The target is a UPF0033 domain-containing protein from Asticcacaulis, possibly one domain of a longer chain.

Target sequence: MTNLTKYIVDARGHRCPVPTLRLRKRLEETSQGTVVILWVDDPMAKVDVPHFCNKNNYIITSFNFEGDFMTFAVTRSGAD

The starting design is a 65-residue minibinder, a loop at the N-terminus followed by three helices.

Starting binder sequence: SEIEFDIEEFAKAIAESPEHAERFKEFVEDMKKNAKSEDQKKQVEIFEKAGEVAVKIIKEKAGGG

Computed backbone of the complex, before any changes:
Amino acid sequence: MTNLTKYIVDARGHRCPVPTLRLRKRLEETSQGTVVILWVDDPMAKVDVPHFCNKNNYIITSFNFEGDFMTFAVTRSGAD
Amino acid sequence: SEIEFDIEEFAKAIAESPEHAERFKEFVEDMKKNAKSEDQKKQVEIFEKAGEVAVKIIKEKAGGG
């Protein structure tokens, strides 16, 4: 519990689909209910990340602007 | 589950580019067609509201004399 970077997907410097594919990979590697934080600076991510999450049944629990990049907190939806 | 999403903050970010706002609205319509779970449907409602706010922001900037 001492290193939270394993829950951070740093995709700055990359364009979609790289950020969303890395996000999915990390979500698949963590237990359901775990929140993963995507760091991204592609301007299209504001559009592509929500669309990608909807398609994959992922829920965006928060969005923040960090100046030079944005963050999406994402978790997997419950199994239905 | 709890969703703490600042619709106004997100809408402002989308509104920085009219092209992105238009693309986002198109994706919201696609999201509405594909949303299956209740969590997805609630999230799409949030995104739809954000898109509507973004359009209002763009119109106010363009229509303001």
């Amino acid at each position: 519990m001492t290193n939270l970077t394993k829950y951070i997907v740093d995709a700055r410097g990359h364009r979609c689909p790289v950020p969303t594919l890395r996000l999915r990979k990390r979500l698949e590697e963590t237990s359901q209910g775990t929140v993963v934080i995507l760091w991204v600076d592609d301007p299209m991510a504001k559009v592509d990340v929500p669309h990608f999450c909807n398609k994959n049944n992922y829920i965006i629990t928060s969005f923040n602007f960090e100046g030079d990049f944005m963050t999406f907190a994402v978790t997997r939806s419950g199994a239905d | 589950s709890e969703i703490e999403f600042d619709i106004e903050e997100f809408a402002k970010a989308i509104a920085e580019s009219p092209e992105h706002a238009e693309r986002f609205k198109e994706f919201v319509e696609d999201m509405k067609k594909n949303a299956k779970s209740e969590d997805q449907k609630k999230q799409v409602e949030i995104f739809e509201k954000a898109g509507e706010v973004a359009v209002k922001i763009i119109k106010e900037k363009a229509g303001g004399g």

The binder sat across a target surface made of a helix (Pro43 to Lys55) and neighboring strands (Tyr58 to Asn64, plus Phe72 and Thr75). Its first loop ran beside the strands: binder Ile3 and Phe5 lay against the target's Ile59, Ile60, Ser62 and Phe63, and Glu4 shared a backbone-to-backbone hydrogen bond with Thr61. From helix 1, Phe10 covered the target's Lys46, Phe63 and Phe72. Helix 2 lined up Arg23, Phe24, Phe27 and Met31 along the target helix from Val47 to Asn54. Helix 3 added Asp39, Gln40, Gln43 and Phe47, mixing hydrogen bonds with nonpolar contact. All of this, poses and binding verdicts alike, comes from computed structure prediction; nothing was measured, and whether any of these designs really binds is unknown.

## E4H + Q40Y

The first variant changed two binder positions. Glu4, in the loop, made its backbone hydrogen bond to the target's Thr61. Gln40, on helix 3, hydrogen-bonded to the backbone of Asn54 and lay against Asn57. Histidine and tyrosine replaced them.

The variant underperformed the parent in silico, and the starting design stayed the parent. The model did not settle on a dependable placement, so the new contacts cannot be read. One possible reason is that tyrosine, bulky and aromatic, was a poor stand-in for glutamine in a polar spot, though the two edits were not separated.

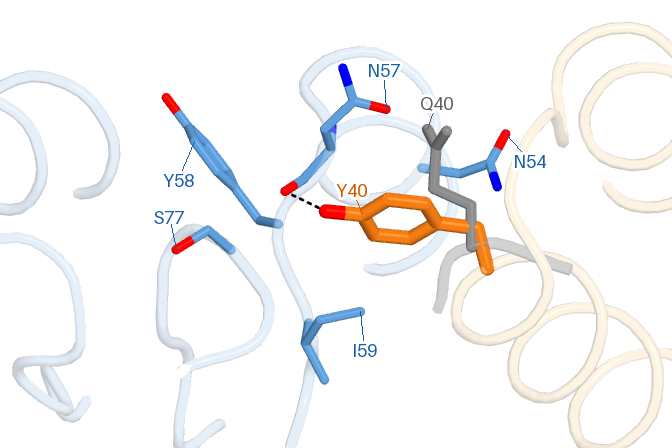
Close-up of Q40Y, with the old side chain in gray, the new one in orange and the target's Asn54, Asn57, Tyr58, Ile59 and Ser77 in blue. The close-ups each come from a single predicted structure, whose polar contacts are dashed; a bond that most other predictions lack is treated as absent in the text.

## E4Q + F10L

Glu4 was edited again, this time to glutamine, alongside Phe10 on helix 1. Phe10 was the aromatic side chain resting on the target's Lys46, Phe63 and Phe72, and leucine took its place.

This pair fell far behind the parent in the predictions and was dropped. Again no trustworthy pose emerged. Leucine is nonpolar but smaller and has no ring, so it may have filled the space beside the target's two phenylalanines less well; the glutamine may also have contributed.

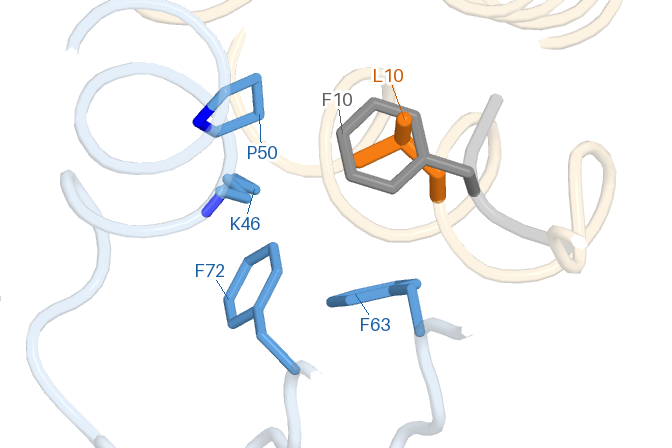
Close-up of F10L beside the target's Lys46, Pro50, Phe63 and Phe72.

## E2Y + F24W

Glu2, near the start of the loop, had no lasting contact with the target. Phe24, in helix 2, was set against the target's Val47 and Pro50. The variant made them tyrosine and tryptophan.

In silico, it underperformed by a wide margin, leaving the parent unchanged. The placement was too uncertain to show what either new ring did. Tryptophan keeps the aromatic character but is larger than phenylalanine, and the space by Val47 and Pro50 may not have had room for it.

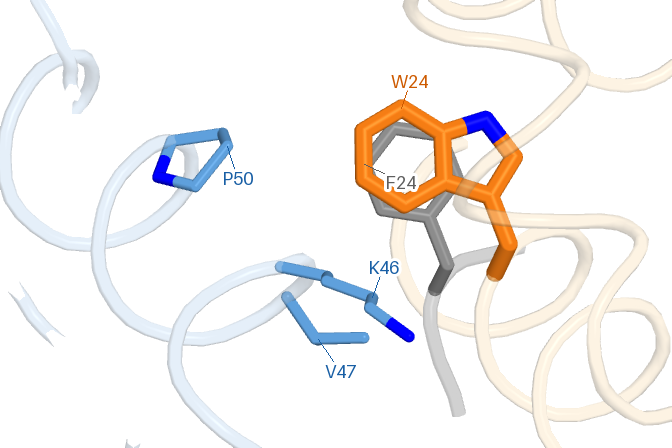
Close-up of F24W beside the target's Lys46, Val47 and Pro50.

## E4R + F24T

The same helix 2 phenylalanine, still against the target's Val47 and Pro50, was changed to threonine. With it, Glu4 and its backbone link to Thr61 came up once more, now with arginine as the replacement.

The prediction had this variant underperforming the parent, which remained in place. No reliable interface could be read from the model. Threonine is small and partly polar, so it probably offered Val47 and Pro50 much less nonpolar surface, but the arginine cannot be ruled out as a cause.

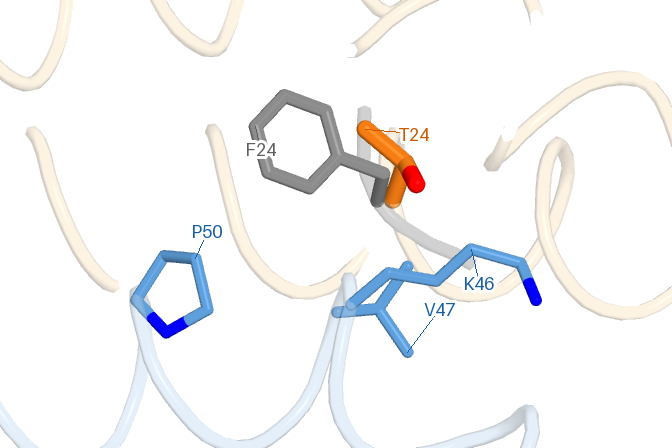
Close-up of F24T beside the target's Lys46, Val47 and Pro50.

## A35L

A single edit came next. Ala35 sits in the loop between helices 2 and 3, where it only brushed the target's Asn54. Leucine is a larger, nonpolar side chain.

Here the variant performed on a par with the parent in silico, and the parent was kept. Leu35 held no lasting contact with the target. The likely reading is that this position lies at the margin, where extra nonpolar bulk finds little to rest on.

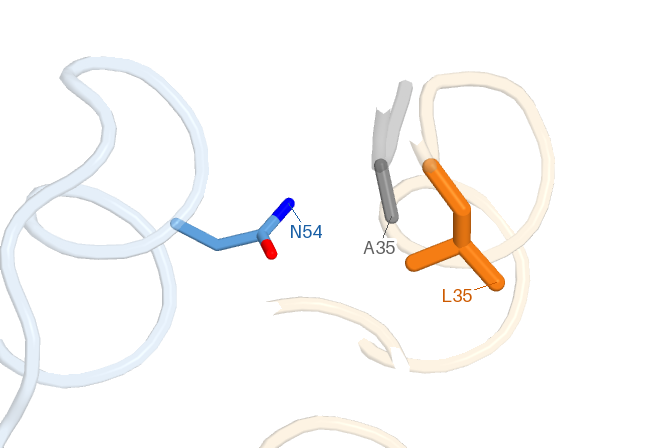
Close-up of A35L beside the target's Asn54.

## A13R

Ala13, on helix 1, touched the target's Phe63 with its small side chain. Arginine, long and positively charged, replaced it as the only edit.

The variant outperformed the parent in silico and became the new parent. Arg13 still lay against Phe63 and now met Phe65 as well. Its greater length probably accounts for the added reach, and because nothing else was changed, the predicted gain belongs to this edit.

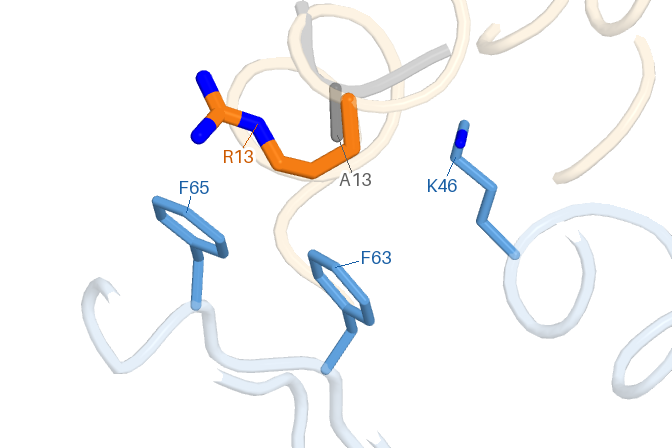
Close-up of A13R beside the target's Lys46, Phe63 and Phe65.

## D6E + F10R

With Arg13 in the parent, two more positions near the start of the binder were edited. Asp6, in the loop, had no steady contact. Phe10 now covered the target's Pro50 along with Lys46, Phe63 and Phe72. They became glutamate and arginine.

Predicted performance dropped far below the parent's, so neither edit was carried forward. The variant's pose was not dependable. Arginine at position 10 put a positive charge where a nonpolar ring had been, close to the target's own positive Lys46, which is a plausible source of the trouble.

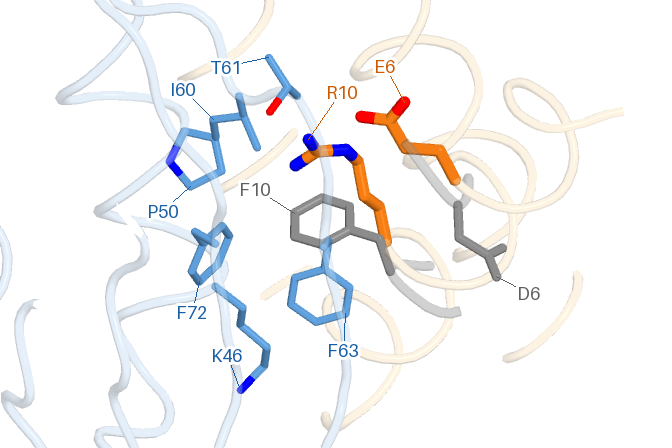
Close-up of F10R and D6E, the variant laid onto the parent's pose, with the target's Lys46, Pro50, Ile60, Thr61, Phe63 and Phe72.

## D39Q + Q40E

Two neighbors at the start of helix 3 were edited together. Asp39 leaned on the target's Ile59 and hydrogen-bonded to Ser77, while Gln40 lay against Asn57. Glutamine went in at 39 and glutamate at 40, which moved the negative charge along by one residue.

The variant underperformed badly in silico, and the parent stood. Its contacts could not be assigned with any confidence. The shifted charge may have suited this polar edge less well, though the pair leaves open which position mattered.

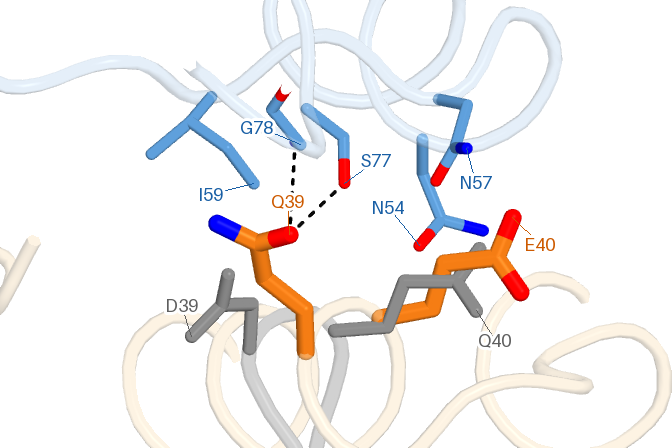
Close-up of D39Q and Q40E beside the target's Asn54, Asn57, Ile59, Ser77 and Gly78.

## I14W

Ile14, on helix 1, rested against the target's Lys46. Tryptophan, far larger and aromatic, was the sole edit.

The predictions placed the variant a long way behind the parent, which did not change. No firm pose came out of the model. Since this edit stood alone, the predicted loss is its own, and the size of tryptophan is the simplest explanation.

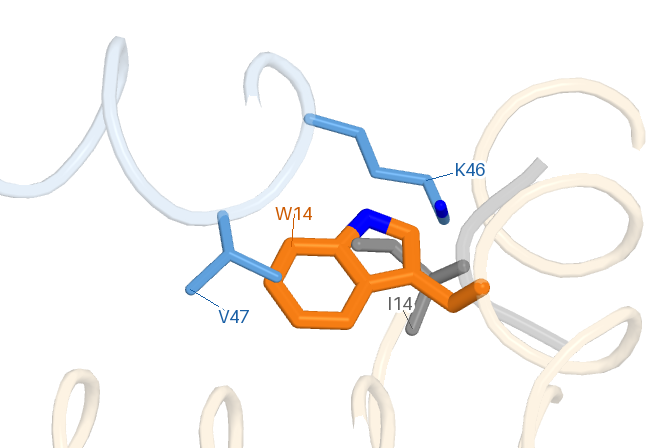
Close-up of I14W beside the target's Lys46 and Val47.

## I14Y + Q40E

Position 14, with its contact to the target's Lys46, was edited again, now to tyrosine. Gln40, next to Asn57, was changed to glutamate in the same variant.

It too underperformed the parent by a large margin in silico and was set aside. The interface could not be resolved reliably. Tyrosine is another bulky ring and may have crowded the site as tryptophan might have, but the glutamate at 40 could share the blame.

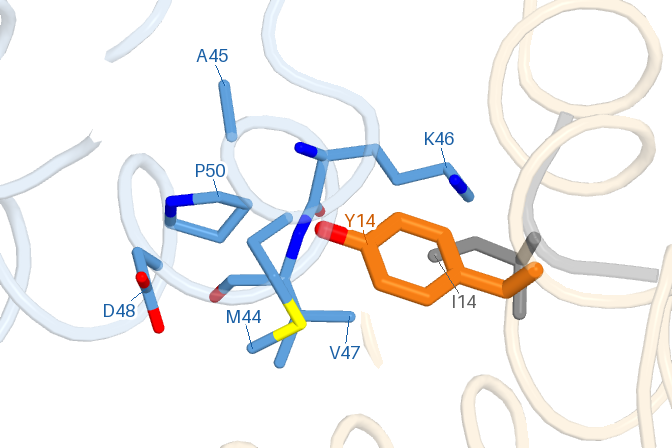
Close-up of I14Y, the variant laid onto the parent's pose, with the target's Met44, Ala45, Lys46, Val47, Asp48 and Pro50.

## R23F + M31G

Both edits fell on helix 2. Arg23 lay along the target's Val47, and Met31 reached Pro50, His51 and Asn54. Phenylalanine replaced the arginine, and glycine replaced the methionine.

Far weaker predicted performance followed, and the parent was retained. The model offered no settled placement. Glycine has no side chain to cover Pro50 and His51, and it tends to loosen helices, so M31G is a reasonable suspect; R23F was not tested apart from it.

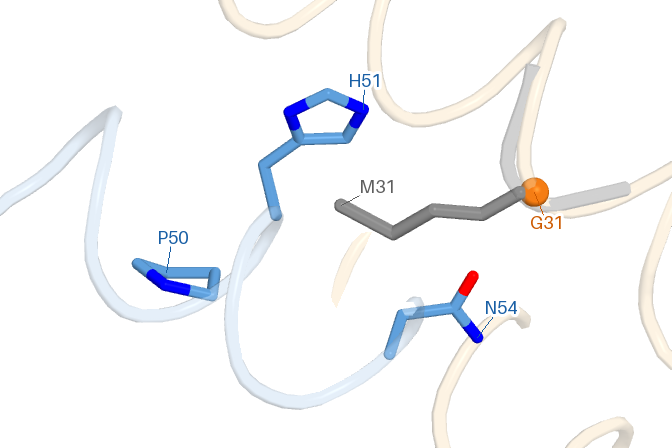
Close-up of M31G, the variant laid onto the parent's pose, with the target's Pro50, His51 and Asn54.

## I14R

Ile14 and its contact with the target's Lys46 were tested once more with a single edit, this time to arginine.

In silico, the variant underperformed the parent heavily, and the edit was not kept. This model did show a contact, a salt bridge from Arg14 to the target's Glu66, but with the binder in a different pose. Opposite charges explain the bridge; it evidently did not make up for whatever the shift cost.

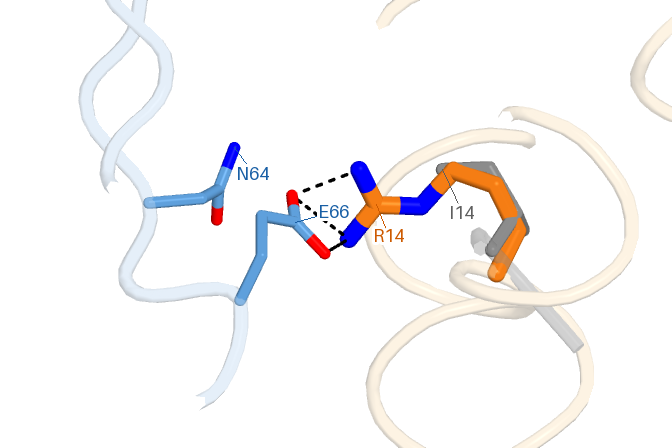
Close-up of I14R, the old binder laid onto the new pose, with the target's Asn64 and Glu66.

## E4N + F27H

Glu4 still held its backbone hydrogen bond to the target's Thr61, and Phe27, on helix 2, was in contact with Val47 and His51. Asparagine and histidine replaced them.

The variant outperformed the parent in silico, and both edits were carried forward. Asn4 kept the backbone bond to Thr61, as might be expected of a link that does not use the side chain. His27 stayed against His51 but gave up Val47. These contacts do not account for the gain, nor do they say which edit supplied it.

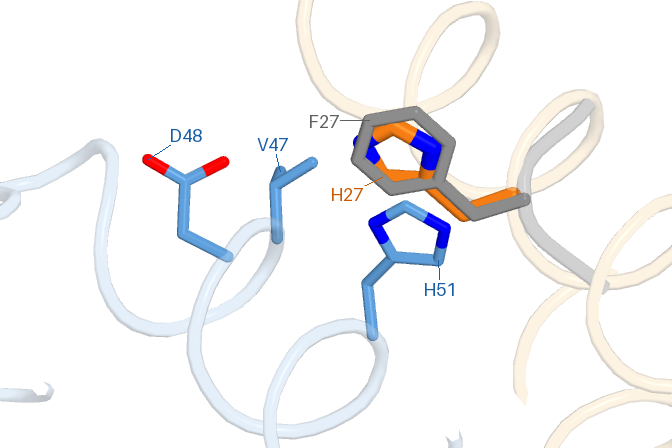
Close-up of F27H beside the target's Val47, Asp48 and His51.

## E9K + Q43N

Glu9, on helix 1, lay against the target's Phe63 and Phe65. Gln43, on helix 3, hydrogen-bonded to the backbone of Tyr58 and Ile60 and touched Ile59. Lysine replaced the glutamate, reversing its charge, and the shorter asparagine replaced the glutamine.

Again the predictions favored the variant, which outperformed the parent and took its place. Lys9 stayed on Phe63 and hydrogen-bonded to Asn64. Asn43 kept its bond to the backbone of Ile60, lost the one to Tyr58, and lay against both Ile59 and Ile60. Elsewhere, binder Phe5 met Ser62 and His20 met Lys46. Lysine's new polar contact may have helped, but the edits were not isolated.

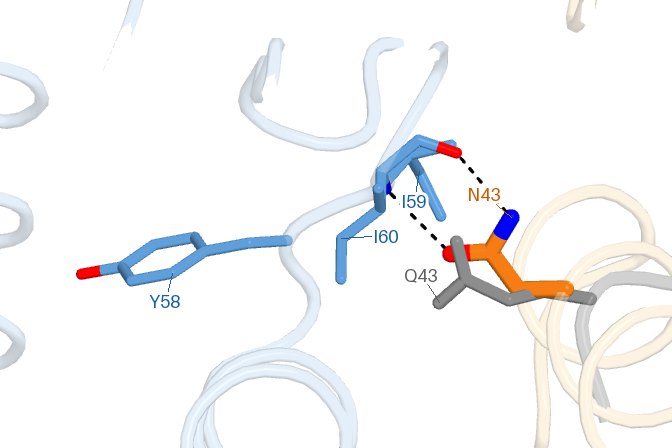
Close-up of Q43N beside the target's Tyr58, Ile59 and Ile60.

## F24H + A35E + N43F + F47N

Four positions were edited at once. Phe24 lay on the target's Val47 and Pro50, Ala35 grazed Asn54, Asn43 held Ile59 and Ile60, and Phe47, also on helix 3, covered Pro50 and Ile60. The replacements were histidine, glutamate, phenylalanine and asparagine.

The variant fell far short of the parent in silico, and none of the edits was kept. No dependable pose was found. Replacing Phe24 and Phe47 with polar side chains probably weakened the nonpolar cover over Pro50, though the individual effects are unknown.

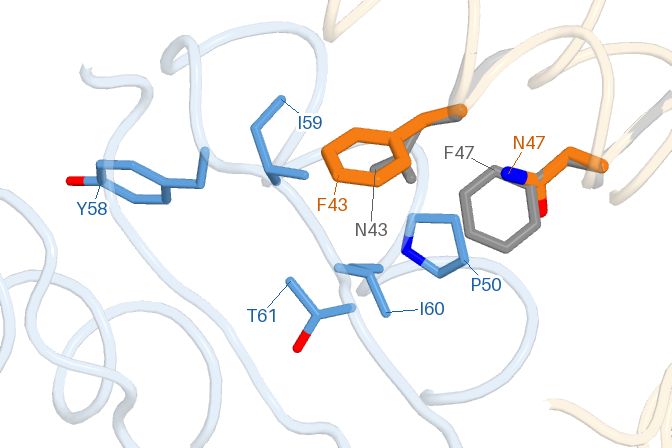
Close-up of N43F and F47N, the variant laid onto the parent's pose, with the target's Pro50, Tyr58, Ile59, Ile60 and Thr61.

## E2N + R13A + N34S + F47Y

Glu2 grazed the target's Thr61, Arg13 lay on Phe63 and Phe65, Asn34 at the end of helix 2 brushed Asn54, and Phe47 covered Pro50 and Ile60. They became asparagine, alanine, serine and tyrosine.

This combination underperformed the parent in silico, so the parent held. The pose was readable: Ala13 kept Phe63 but not Phe65, Tyr47 kept Pro50 but not Ile60, and Ser34 gained a hydrogen bond to Asn54. Asn2 still only grazed Thr61. Gln40 picked up Ile59, while Phe5 lost Ser62 and His20 lost its contacts with Lys46. The lost nonpolar contact may outweigh the new hydrogen bond, but no single edit can be blamed.

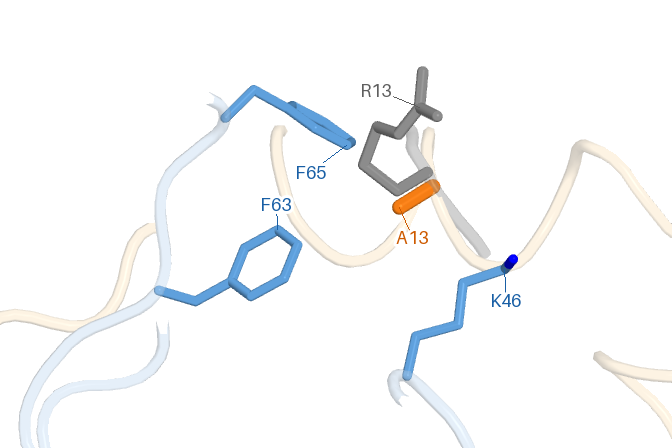
Close-up of R13A beside the target's Lys46, Phe63 and Phe65.

## F5M + I7P + R13A + I14L

Phe5, in the loop, lay against the target's Ile60, Ser62 and Phe63. Ile7, at the start of helix 1, had no lasting contact. Arg13 rested on Phe63 and Phe65, and Ile14 on Lys46. Methionine, proline, alanine and leucine went in.

The variant outperformed the parent in silico, and all four edits passed into the new parent. Met5 kept its predecessor's contacts and added Thr61; Leu14 stayed on Lys46; Ala13 touched Phe65. Pro7 remained clear of the target. Lys9 exchanged its hydrogen bond to Asn64 for a salt bridge with Glu66, Phe10 reached Phe65, and Met31's backbone hydrogen-bonded to Asn54. His20 lost Lys46, and Gln40 lost its bond to the backbone of Asn54. The opposite charges of Lys9 and Glu66 offer one plausible reason for the gain, but credit cannot be divided among the edits.

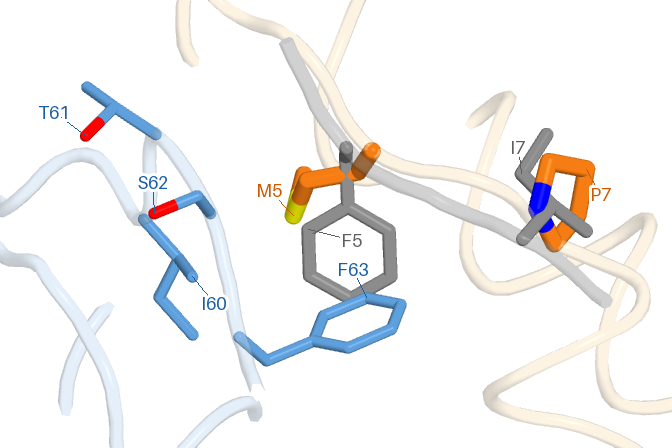
Close-up of F5M and I7P beside the target's Ile60, Thr61, Ser62 and Phe63.

## E2Q + A35M + D39F + Q40T

Glu2 and Ala35 made only passing contact with the target's Thr61 and Asn54. Asp39 lay against Ile59. Gln40 hydrogen-bonded to Asn54 and to the backbone of Cys53 and Tyr58, and also touched Asn57 and Ile59. Glutamine, methionine, phenylalanine and threonine replaced them in that order.

By a wide margin, the variant underperformed in silico, and the parent was unchanged. Its pose was not reliable enough to interpret. Threonine is shorter than glutamine and likely could not match its polar contacts, although the other edits, D39F especially, may have added to the loss.

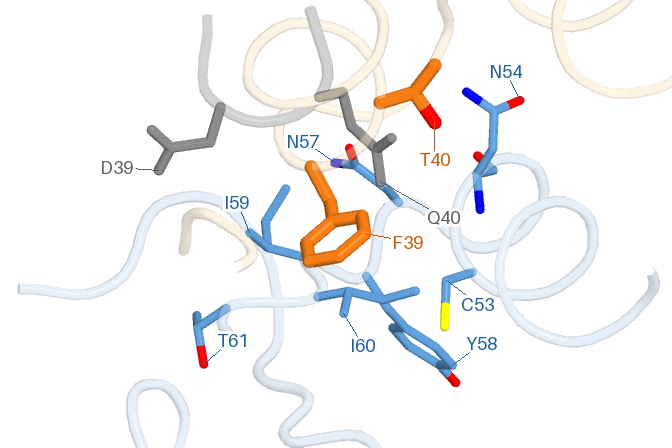
Close-up of Q40T and D39F, the variant laid onto the parent's pose, with the target's Cys53, Asn54, Asn57, Tyr58, Ile59, Ile60 and Thr61.

## S1G + K9G + M31F + S37A

Ser1 grazed the target's Thr61 and Thr75. Lys9 lay on Phe63 and held the salt bridge with Glu66. Met31 covered Pro50, His51 and Asn54, with its backbone bonded to Asn54. Ser37, in the loop before helix 3, brushed Asn57, Ile59 and Ser77. The replacements were glycine, glycine, phenylalanine and alanine.

The variant performed far worse than the parent in silico and was not adopted. Phe31 kept the contacts of Met31's side chain and its backbone bond. Gly9 merely skimmed Phe63 and Phe65, with the salt bridge gone; Gly1 lost its touch, and Ala37 brushed Ser77 and Ala79. Phe10 gained Pro50 and Asp39 gained Ser77, but His27 lost its bond to the backbone of Val47 and Asn43 lost Ile60. Losing lysine's charge is a likely part of the decline, not a proven one.

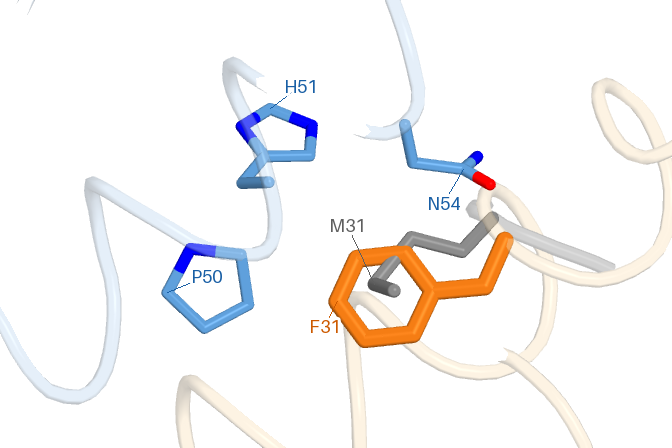
Close-up of M31F beside the target's Pro50, His51 and Asn54.

## The final design

The best design overall was the parent that came out of F5M + I7P + R13A + I14L, and it outperformed the starting design by a wide margin in silico. It differs from the start by E4N, F5M, I7P, E9K, I14L, F27H and Q43N; position 13 is back to alanine.

Final binder sequence: SEINMDPEKFAKALAESPEHAERFKEHVEDMKKNAKSEDQKKNVEIFEKAGEVAVKIIKEKAGGG

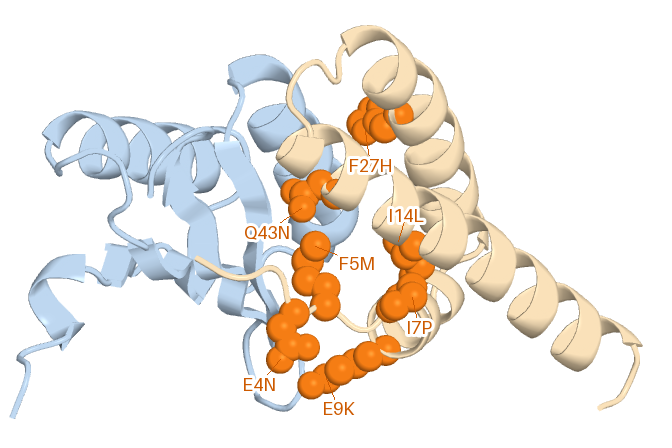
The whole final complex, with the target in pale blue, the binder in pale orange and the side chains that differ from the start as orange spheres.

## What this target wants from a binder

The predictions favor a nonpolar core with polar contacts around it. Phe10 belongs over the target's Lys46, Phe63, Phe65 and Phe72; leucine and arginine there both came with large losses, each beside a second edit. Phe24 and Phe47 cover Pro50, with Val47 and Ile60 on either side. Every replacement tried at those two positions sat in a losing variant, though never alone.

Position 14, against Lys46, calls for a mid-sized aliphatic side chain. Tryptophan and arginine each failed there as single edits, tyrosine failed in a pair, and leucine was accepted within a winning group. Met31 is best kept, with moderate confidence, since glycine and phenylalanine appeared only in losing combinations.

Among the polar positions, Gln40 is the one to preserve: tyrosine, glutamate and threonine all accompanied losses. Asp39 also looks worth keeping. Asn43 can serve the backbone of Ile60, and Lys9 suits nearby Glu66. Position 4 needs its backbone bond to Thr61 more than any particular side chain, and asparagine was compatible with that.

Position 13 remains open. Arginine helped when tested alone, yet alanine returned in a later winning group. Position 35 offers little, as leucine there changed nothing.

What to avoid, on these predictions, is oversized rings or charge at position 14, polar replacements for the core phenylalanines, and the loss of Lys9. Where edits were made together, these remain leads to test one at a time.